# Editing a helical minibinder against an archaeal transcription elongation factor

A surface that mixes aromatic and aliphatic side chains with charged ones poses a double problem: a binder must cover the nonpolar groups while leaving the charges with partners or access to water. The target here, a transcription elongation factor from unclassified Candidatus Bathyarchaeota (possibly a single domain of it), presents such a site on a helix and its neighbouring loops. All structures and effects described are computed, and none comes from a binding measurement.

Target sequence: MGRKRQKVVKIIKKKLPDQYLCPNCGMNTVGIVLHPNEGLARIICSNCSLKQQFPVPENTGPVDAYCIFVDKYYGAQEPPKQ

Starting binder sequence: SPLDEEIRRIMRHMDGYARLMRMIREELRKSGGKDPELRSALMRVRRKYDGLRERLEELIREKANQ

The two are predicted to dock like this:
């Protein structure tokens, strides 16, 4: 009885990271929750409890939402330039 | 000075994107470099980083003119 030794191995495609670097505490504890029916993204750091919520464009992915978050985070830390 | 503070803020912002790019590149390495979603995300973050670098260069020129 001949047997095919090869199996179709599903390539486990790693989805975008579920945990992101927190710029406030430095731990990889930021989670991103997308609410597409509301057009919102929520950012929650489970280590330092940093939380933000902001509107996002349609079809915004987690990495793109994280980029918006870091843009806001670093933009808010310093006084405006003169 | 306010300009020096803005330069430092941009540099920290760029470091945040650099760390994100390293994370995405590591995930790509684990997937054999073929995940189109990760490749596209990496390119988008790189464009954001490059935009900040251009802004930093502009601020450095502005400082030199003070």
């Amino acid at each position: 009885m001949g047997r095919k030794r090869q199996k179709v191995v599903k390539i486990i495609k790693k989805k975008l990271p579920d945990q992101y670097l927190c710029p406030n505490c430095g731990m990889n504890t930021v989670g991103i929750v997308l609410h597409p029916n509301e057009g919102l993204a929520r950012i929650i750091c489970s280590n330092c409890s940093l939380k933000q919520q902001f509107p996002v464009p349609e079809n915004t992915g987690p990495v793109d939402a994280y980029c918006i978050f870091v843009d806001k985070y670093y933009g808010a830390q310093e006084p405006p330039k003169q | 000075s306010p300009l020096d503070e803005e330069i430092r803020r941009i540099m920290r912002h760029m470091d945040g994107y650099a760390r994100l790019m390293r994370m995405i590149r590591e995930e790509l390495r684990k997937s054999g470099g073929k995940d189109p979603e990760l490749r596209s995300a990496l390119m988008r973050v790189r464009r954001k980083y490059d935009g900040l670098r251009e802004r930093l260069e502009e601020l450095i020129r502005e400082k030199a003119n003070q």

In the starting model, the binder's first helix lays Leu20 and Met23 against target Tyr20, while its His13 and Tyr17 hydrogen-bond to target Asp71. From the second helix, Arg44 and Lys48 form salt bridges with target Asp64 and Asp71, respectively. Every edit is made in the binder, and each candidate is built from and compared with the incumbent, the best design so far.

## Lys48Arg

Lys48Arg leaves predicted binding essentially unchanged and is not kept. Arginine, like lysine, rests against target Cys67 and pairs with target Asp71, so either cation appears to serve.

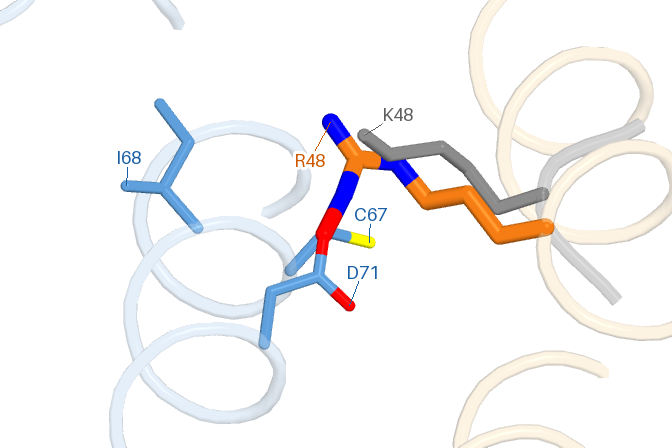
Lys48Arg beside target Cys67, Ile68 and Asp71, with the old side chain in gray, the new one in orange and target residues in blue. These views use one predicted model apiece and draw its polar contacts as dashes; the text counts only contacts that most of the models share.

## Arg12Ala/Glu27Ala/Ala41Leu

With Arg12Ala/Glu27Ala/Ala41Leu, predicted binding is stronger, and this candidate becomes the incumbent. The binder shifts on the target. Position 12 retains contact with target Tyr74, and Ala27 meets target Lys15, whereas glutamate only grazed target Lys14 and Pro17. Leu41 touches target Val63 as alanine did, plausibly burying more nonpolar surface, but no single edit can be credited.

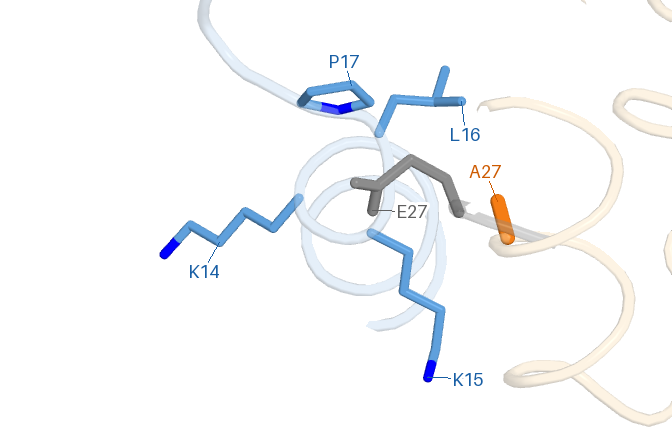
Glu27Ala near target Lys14, Lys15, Leu16 and Pro17.

## Arg9Asn/Ala12Trp/Leu41His

Arg9Asn/Ala12Trp/Leu41His is predicted to impair binding and is set aside. Asn9 exchanges packing against target Tyr74 for a hydrogen bond to its backbone, while Trp12 stays on that tyrosine. His41 still meets target Val63, though a polar ring may suit valine less well than leucine does. Elsewhere, binder Leu20 loses target Val63 and binder Ala27 loses target Lys15.

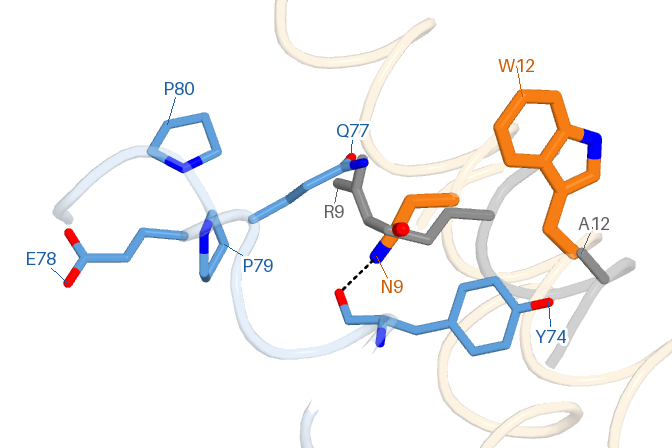
Arg9Asn and Ala12Trp with target Tyr74 and Gln77 through Pro80.

## Leu20Met

Predicted binding is weaker with Leu20Met, so leucine stays. Leucine contacts target Tyr20, Val63 and Tyr66; methionine keeps only Tyr66 of these and adds target Cys67. Both side chains are hydrophobic, which suggests that leucine's branched shape matters to the fit.

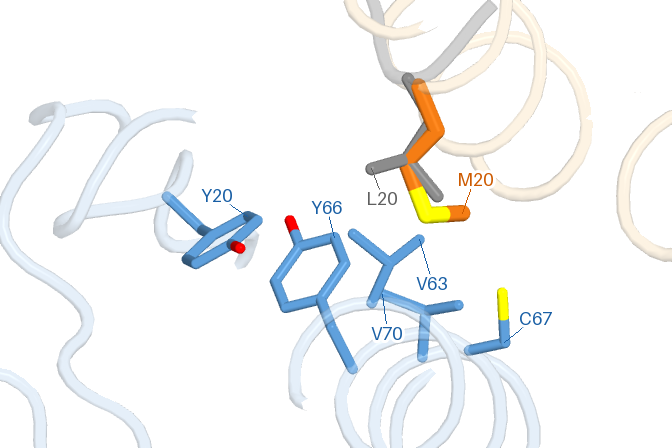
Leu20Met among target Tyr20, Val63, Tyr66 and Cys67.

## Glu5Met/Asp35Glu

Glu5Met/Asp35Glu is predicted to be harmless but brings no gain, and the incumbent stands. Position 5 has no lasting contact with the target in either form. The longer acid at loop position 35 reaches target Ile11 and Lys15 only marginally.

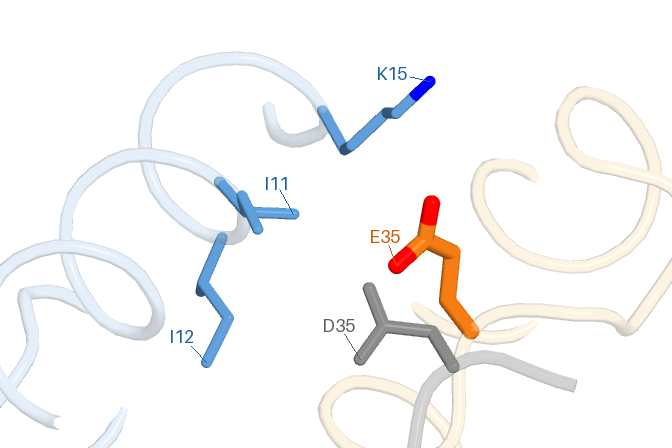
Asp35Glu near target Ile11, Ile12 and Lys15.

## His13Phe

The modelled interface deteriorates with His13Phe, which is discarded. Phenylalanine keeps target Tyr74 and finds target Pro23, Val70 and Tyr73, but cannot reproduce histidine's hydrogen bond to target Asp71. The binder moves, and its Tyr17 also loses a hydrogen bond to that aspartate. The added nonpolar contact apparently fails to repay the cost of depriving a carboxylate of its donors.

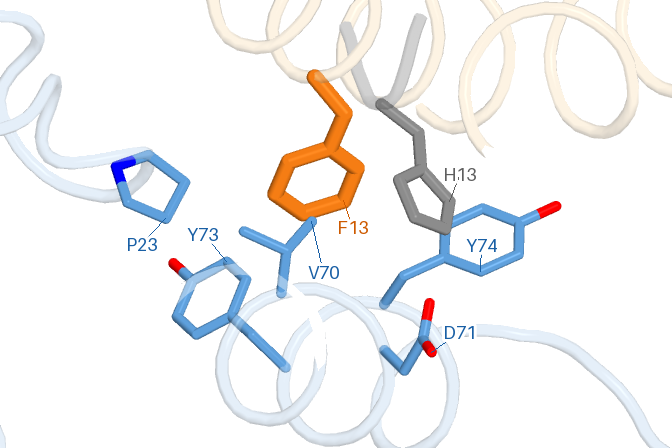
His13Phe with target Pro23, Val70, Asp71, Tyr73 and Tyr74.

## Tyr17Ile

Tyr17Ile reduces predicted binding and is not adopted. Tyrosine lies across target Cys67 and Val70 and hydrogen-bonds to target Asp71. Isoleucine, shorter and without a hydroxyl, loses the bond and most of the packing, and either loss could contribute.

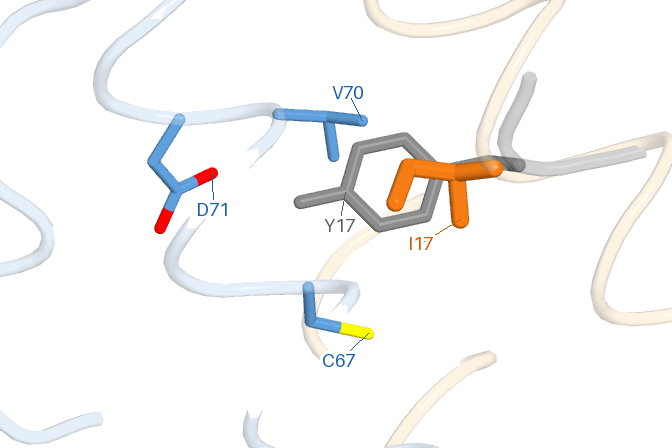
Tyr17Ile facing target Cys67, Val70 and Asp71.

## Arg9His/Asp35Ser/Leu38Met

For Arg9His/Asp35Ser/Leu38Met, predicted binding is much weaker, and the incumbent is retained. Before the edits, binder Arg9 contacts target Tyr74 and Gln77, binder Leu38 brushes target Leu16, and binder Asp35 has no stable partner. The candidate cannot be placed reliably on the target, so its contacts offer no explanation.

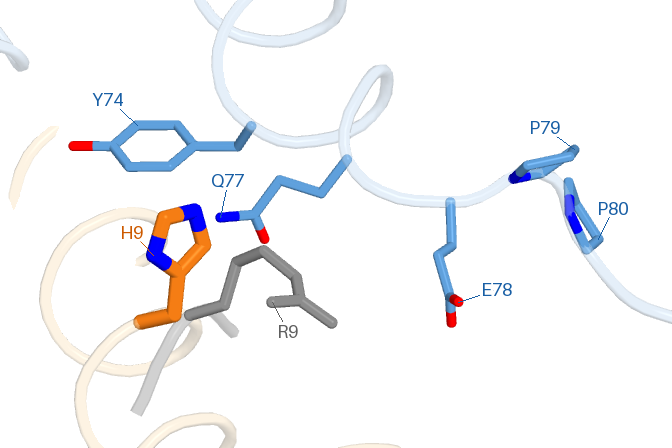
Arg9His with target Tyr74 and Gln77 through Pro80.

## Asp35Asn/Leu41Ala/Arg44Ile

Asp35Asn/Leu41Ala/Arg44Ile is predicted to be very harmful and is dropped. Again, no dependable bound arrangement emerges. Isoleucine cannot form the salt bridge from binder Arg44 to target Asp64, and Ala41 offers target Val63 less surface. The starting design has a defined interface with Ala41, so the lost charge is a reasonable suspect, although the loop edit may also matter.

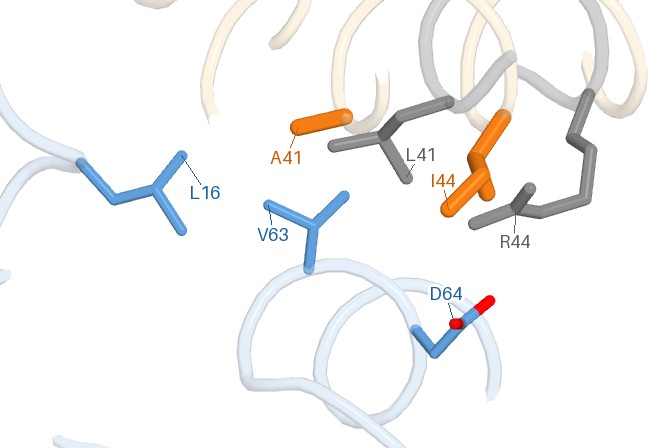
Leu41Ala and Arg44Ile with target Leu16, Val63 and Asp64.

## Arg9His/Ala12Trp/Lys30Arg

The modelled interface deteriorates sharply with Arg9His/Ala12Trp/Lys30Arg, and none of the edits is kept. His9 leaves target Tyr74 and Gln77 for Pro79, while Trp12 adds a backbone hydrogen bond to target Tyr74. The binder is repositioned, and neither its Ala27 nor Arg30 maintains contact with target Lys15. Ala12Trp and Arg9His each recur in unfavourable candidates, but neither is tested alone.

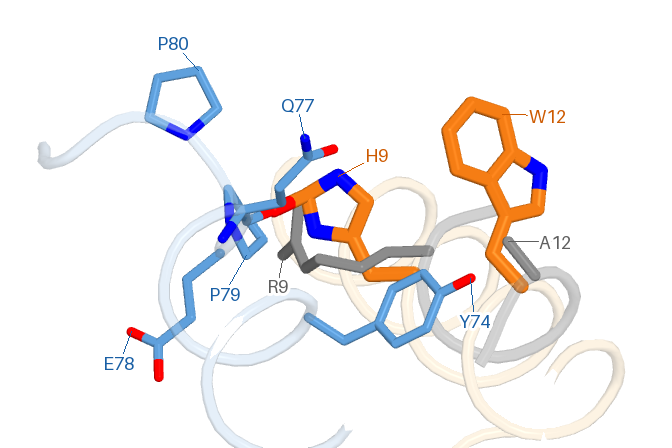
Arg9His and Ala12Trp beside target Tyr74 and Gln77 through Pro80.

## Ala12Glu

Predicted binding is about the same with Ala12Glu, and alanine remains. Glutamate contacts target Tyr74 just as alanine does, suggesting that this position does not strictly require a small or neutral residue.

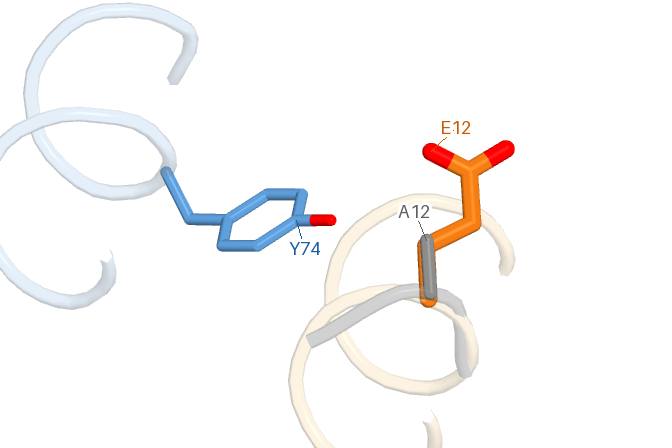
Ala12Glu beside target Tyr74.

## Arg19His/Glu26Arg

Arg19His/Glu26Arg is predicted to improve binding, and both edits are carried forward. His19 preserves the contact with target Leu21, adds target Tyr20 and hydrogen-bonds to target Asn28. A compact ring may fit this loop better than a long, flexible cation. Position 26 has no persistent target contact before or after, but its charge reversal could act at a distance, so the contributions remain unseparated.

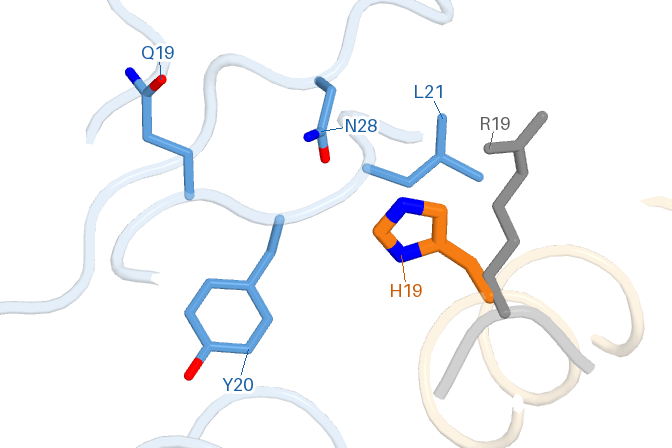
Arg19His with target Gln19, Tyr20, Leu21 and Asn28.

## Ile24Thr/Asp35Val/Glu58Gln

With Ile24Thr/Asp35Val/Glu58Gln, predicted binding is reduced, and the incumbent holds. Position 24 remains in faint contact with target Leu16 and Val63, position 35 grazes target Ile12 in place of Lys15, and position 58 stays out of the interface. Binder Arg9 and Leu38 even gain interactions, so the contacts do not account for the decline.

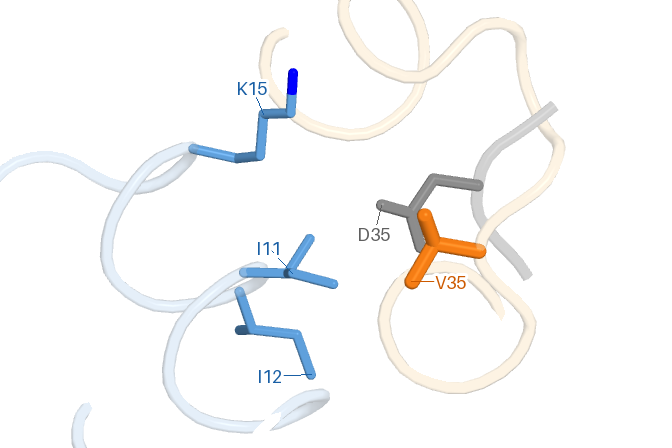
Asp35Val near target Ile11, Ile12 and Lys15.

## Arg55Ile/Glu58Trp

Arg55Ile/Glu58Trp is predicted to impair binding severely and is rejected. Neither original residue engages the target steadily, and afterwards Trp58 merely skims target Gln82. These contacts leave the loss unexplained. Replacing charged helix residues with hydrophobic ones might disturb the binder itself, but that is conjecture.

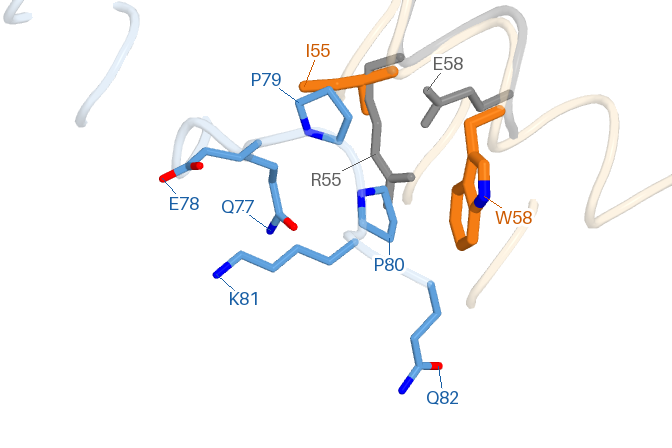
Arg55Ile and Glu58Trp with target Gln77 through Gln82.

## Gly16Val

Predicted binding is much stronger with Gly16Val, which gives the new incumbent. Glycine makes only glancing contact with target Leu21 and Tyr66, whereas valine sits against target Tyr66, Val70 and Tyr74. The side chain probably fills a hydrophobic gap, and replacing glycine may also steady the helix.

Elsewhere, binder Tyr17 gains a hydrogen bond to the backbone of target Cys67, and binder Glu37 trades contact with target Ile12 for a salt bridge to target Lys15. The bond between binder His19 and target Asn28 disappears, suggesting that it is dispensable.

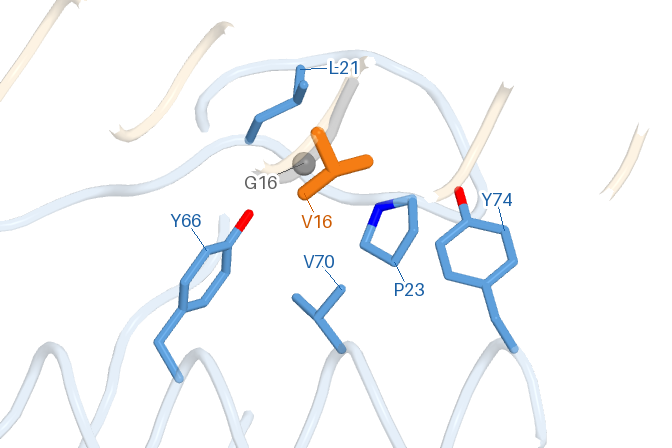
Gly16Val among target Leu21, Pro23, Tyr66, Val70 and Tyr74.

## Val16Ile/Ile24Met/Ala27Ser

Val16Ile/Ile24Met/Ala27Ser weakens predicted binding and is not retained. Ile16 keeps valine's partners and adds target Leu21 and Pro23, while positions 24 and 27 remain peripheral. However, binder Arg9, Met23 and Glu37 lose their interactions with target Tyr74, Tyr20 and Lys15, respectively. Extra bulk at position 16 may disturb the surrounding fit, though the other edits could be responsible.

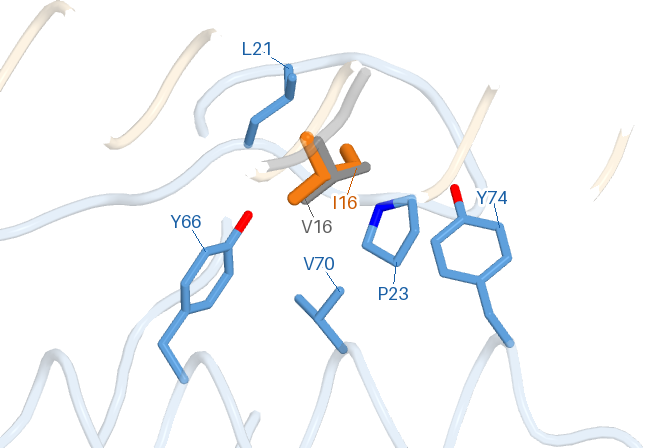
Val16Ile among target Leu21, Pro23, Tyr66, Val70 and Tyr74.

## Glu6Met/Arg9Glu

Glu6Met/Arg9Glu has little effect on predicted binding, so the incumbent stays. Position 6 finds no steady partner either way, and Glu9 retains only a trace of arginine's contact with target Tyr74. Tolerance of this charge reversal argues against an essential role for binder Arg9 in this incumbent.

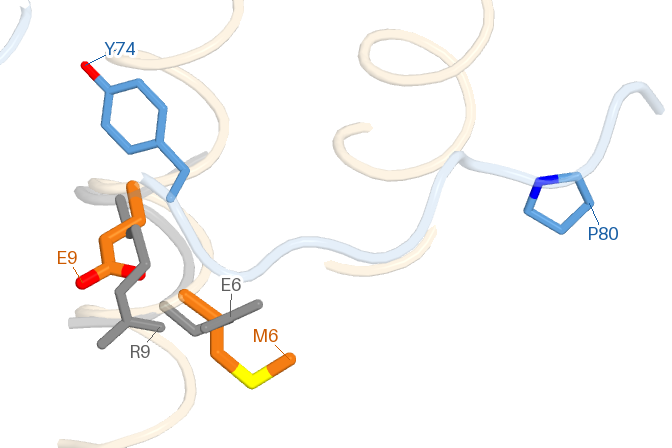
Arg9Glu and Glu6Met with target Tyr74 and Pro80.

## Leu20Glu

Predicted binding is greatly reduced by Leu20Glu, and leucine is kept. The candidate has no trustworthy placement on the target. In the incumbent's arrangement, its carboxylate would lie among target Tyr20, Val63 and Tyr66, probably losing water without gaining a countercharge.

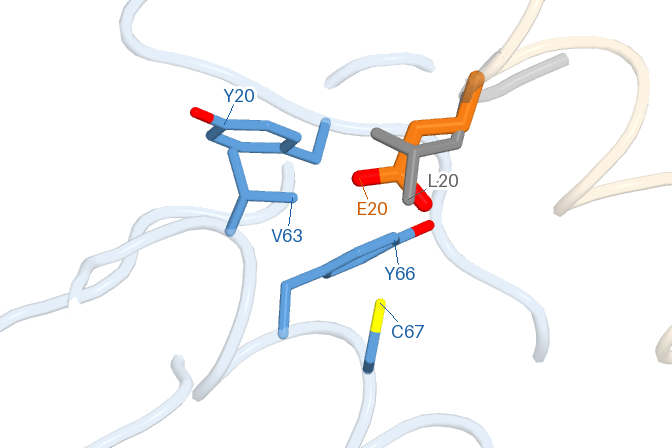
Leu20Glu superimposed on the incumbent's pose, with target Tyr20, Val63, Tyr66 and Cys67.

## Val16Phe/Leu41Met

With Val16Phe/Leu41Met, the modelled interface deteriorates markedly, and the candidate is set aside. Phe16 keeps target Tyr74 but leaves target Tyr66 and Val70 for the loop residues Leu21, Cys22 and Pro23. Binder Tyr17 also loses target Val70, while Met41 keeps target Val63 and adds target Leu16. The ring seems too large for the space valine occupies, although its effect is not isolated.

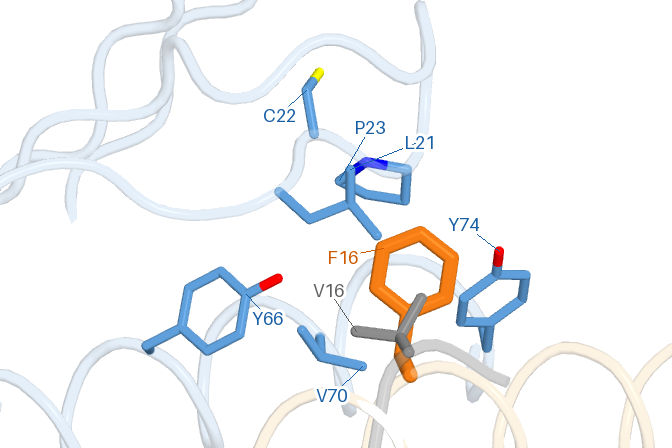
Val16Phe with target Leu21, Cys22, Pro23, Tyr66, Val70 and Tyr74.

## Arg12Ala/Gly16Val/Arg19His/Glu26Arg/Glu27Ala/Ala41Leu

The best design overall is the incumbent established by Gly16Val, which carries these accumulated edits. Its predicted binding is much stronger than that of the starting design, and its interface is modelled with confidence.

Final binder sequence: SPLDEEIRRIMAHMDVYAHLMRMIRRALRKSGGKDPELRSLLMRVRRKYDGLRERLEELIREKANQ

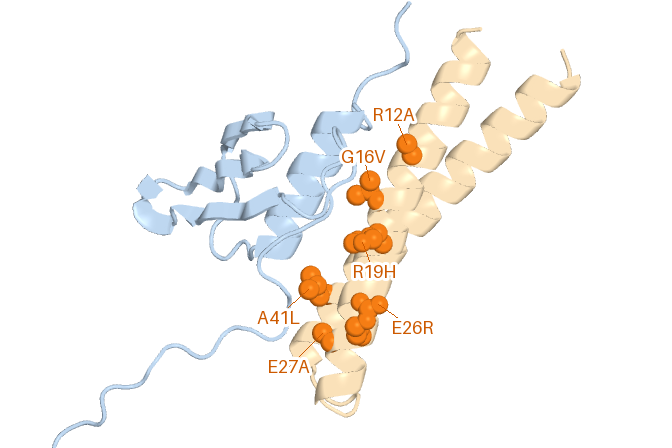
The final complex, with the target in pale blue, the binder in pale orange and side chains that differ from the start as orange spheres.

## What the predictions favor

The predictions favor a hydrophobic centre of closely matched size on the binder's first helix. Position 16 suits a compact, branched valine against target Tyr66, Val70 and Tyr74, and position 20 suits leucine against target Tyr20, Val63 and Tyr66. Binder His19, Met23, Leu38 and Leu41 extend the packing over target Leu21, Pro17, Leu16 and Val63, respectively, though their individual requirements are less certain.

Around that centre, the favored design supplies partners for the target's charges. Target Asp71 receives hydrogen bonds from binder His13 and Tyr17 and a salt bridge from position 48, where lysine and arginine perform alike. Binder Arg44 pairs with target Asp64, and binder Asp35 and Glu37 pair with target Lys15, although these pairs are not tested separately. Binder positions 9 and 12 can accept glutamate.

The clearest things to avoid are an acid or methionine at binder position 20 and nonpolar replacements for the donors at 13 and 17. Combined edits also caution against side chains larger than valine at 16, tryptophan at 12, loss of the cation at 44 and hydrophobic replacements at 55 and 58.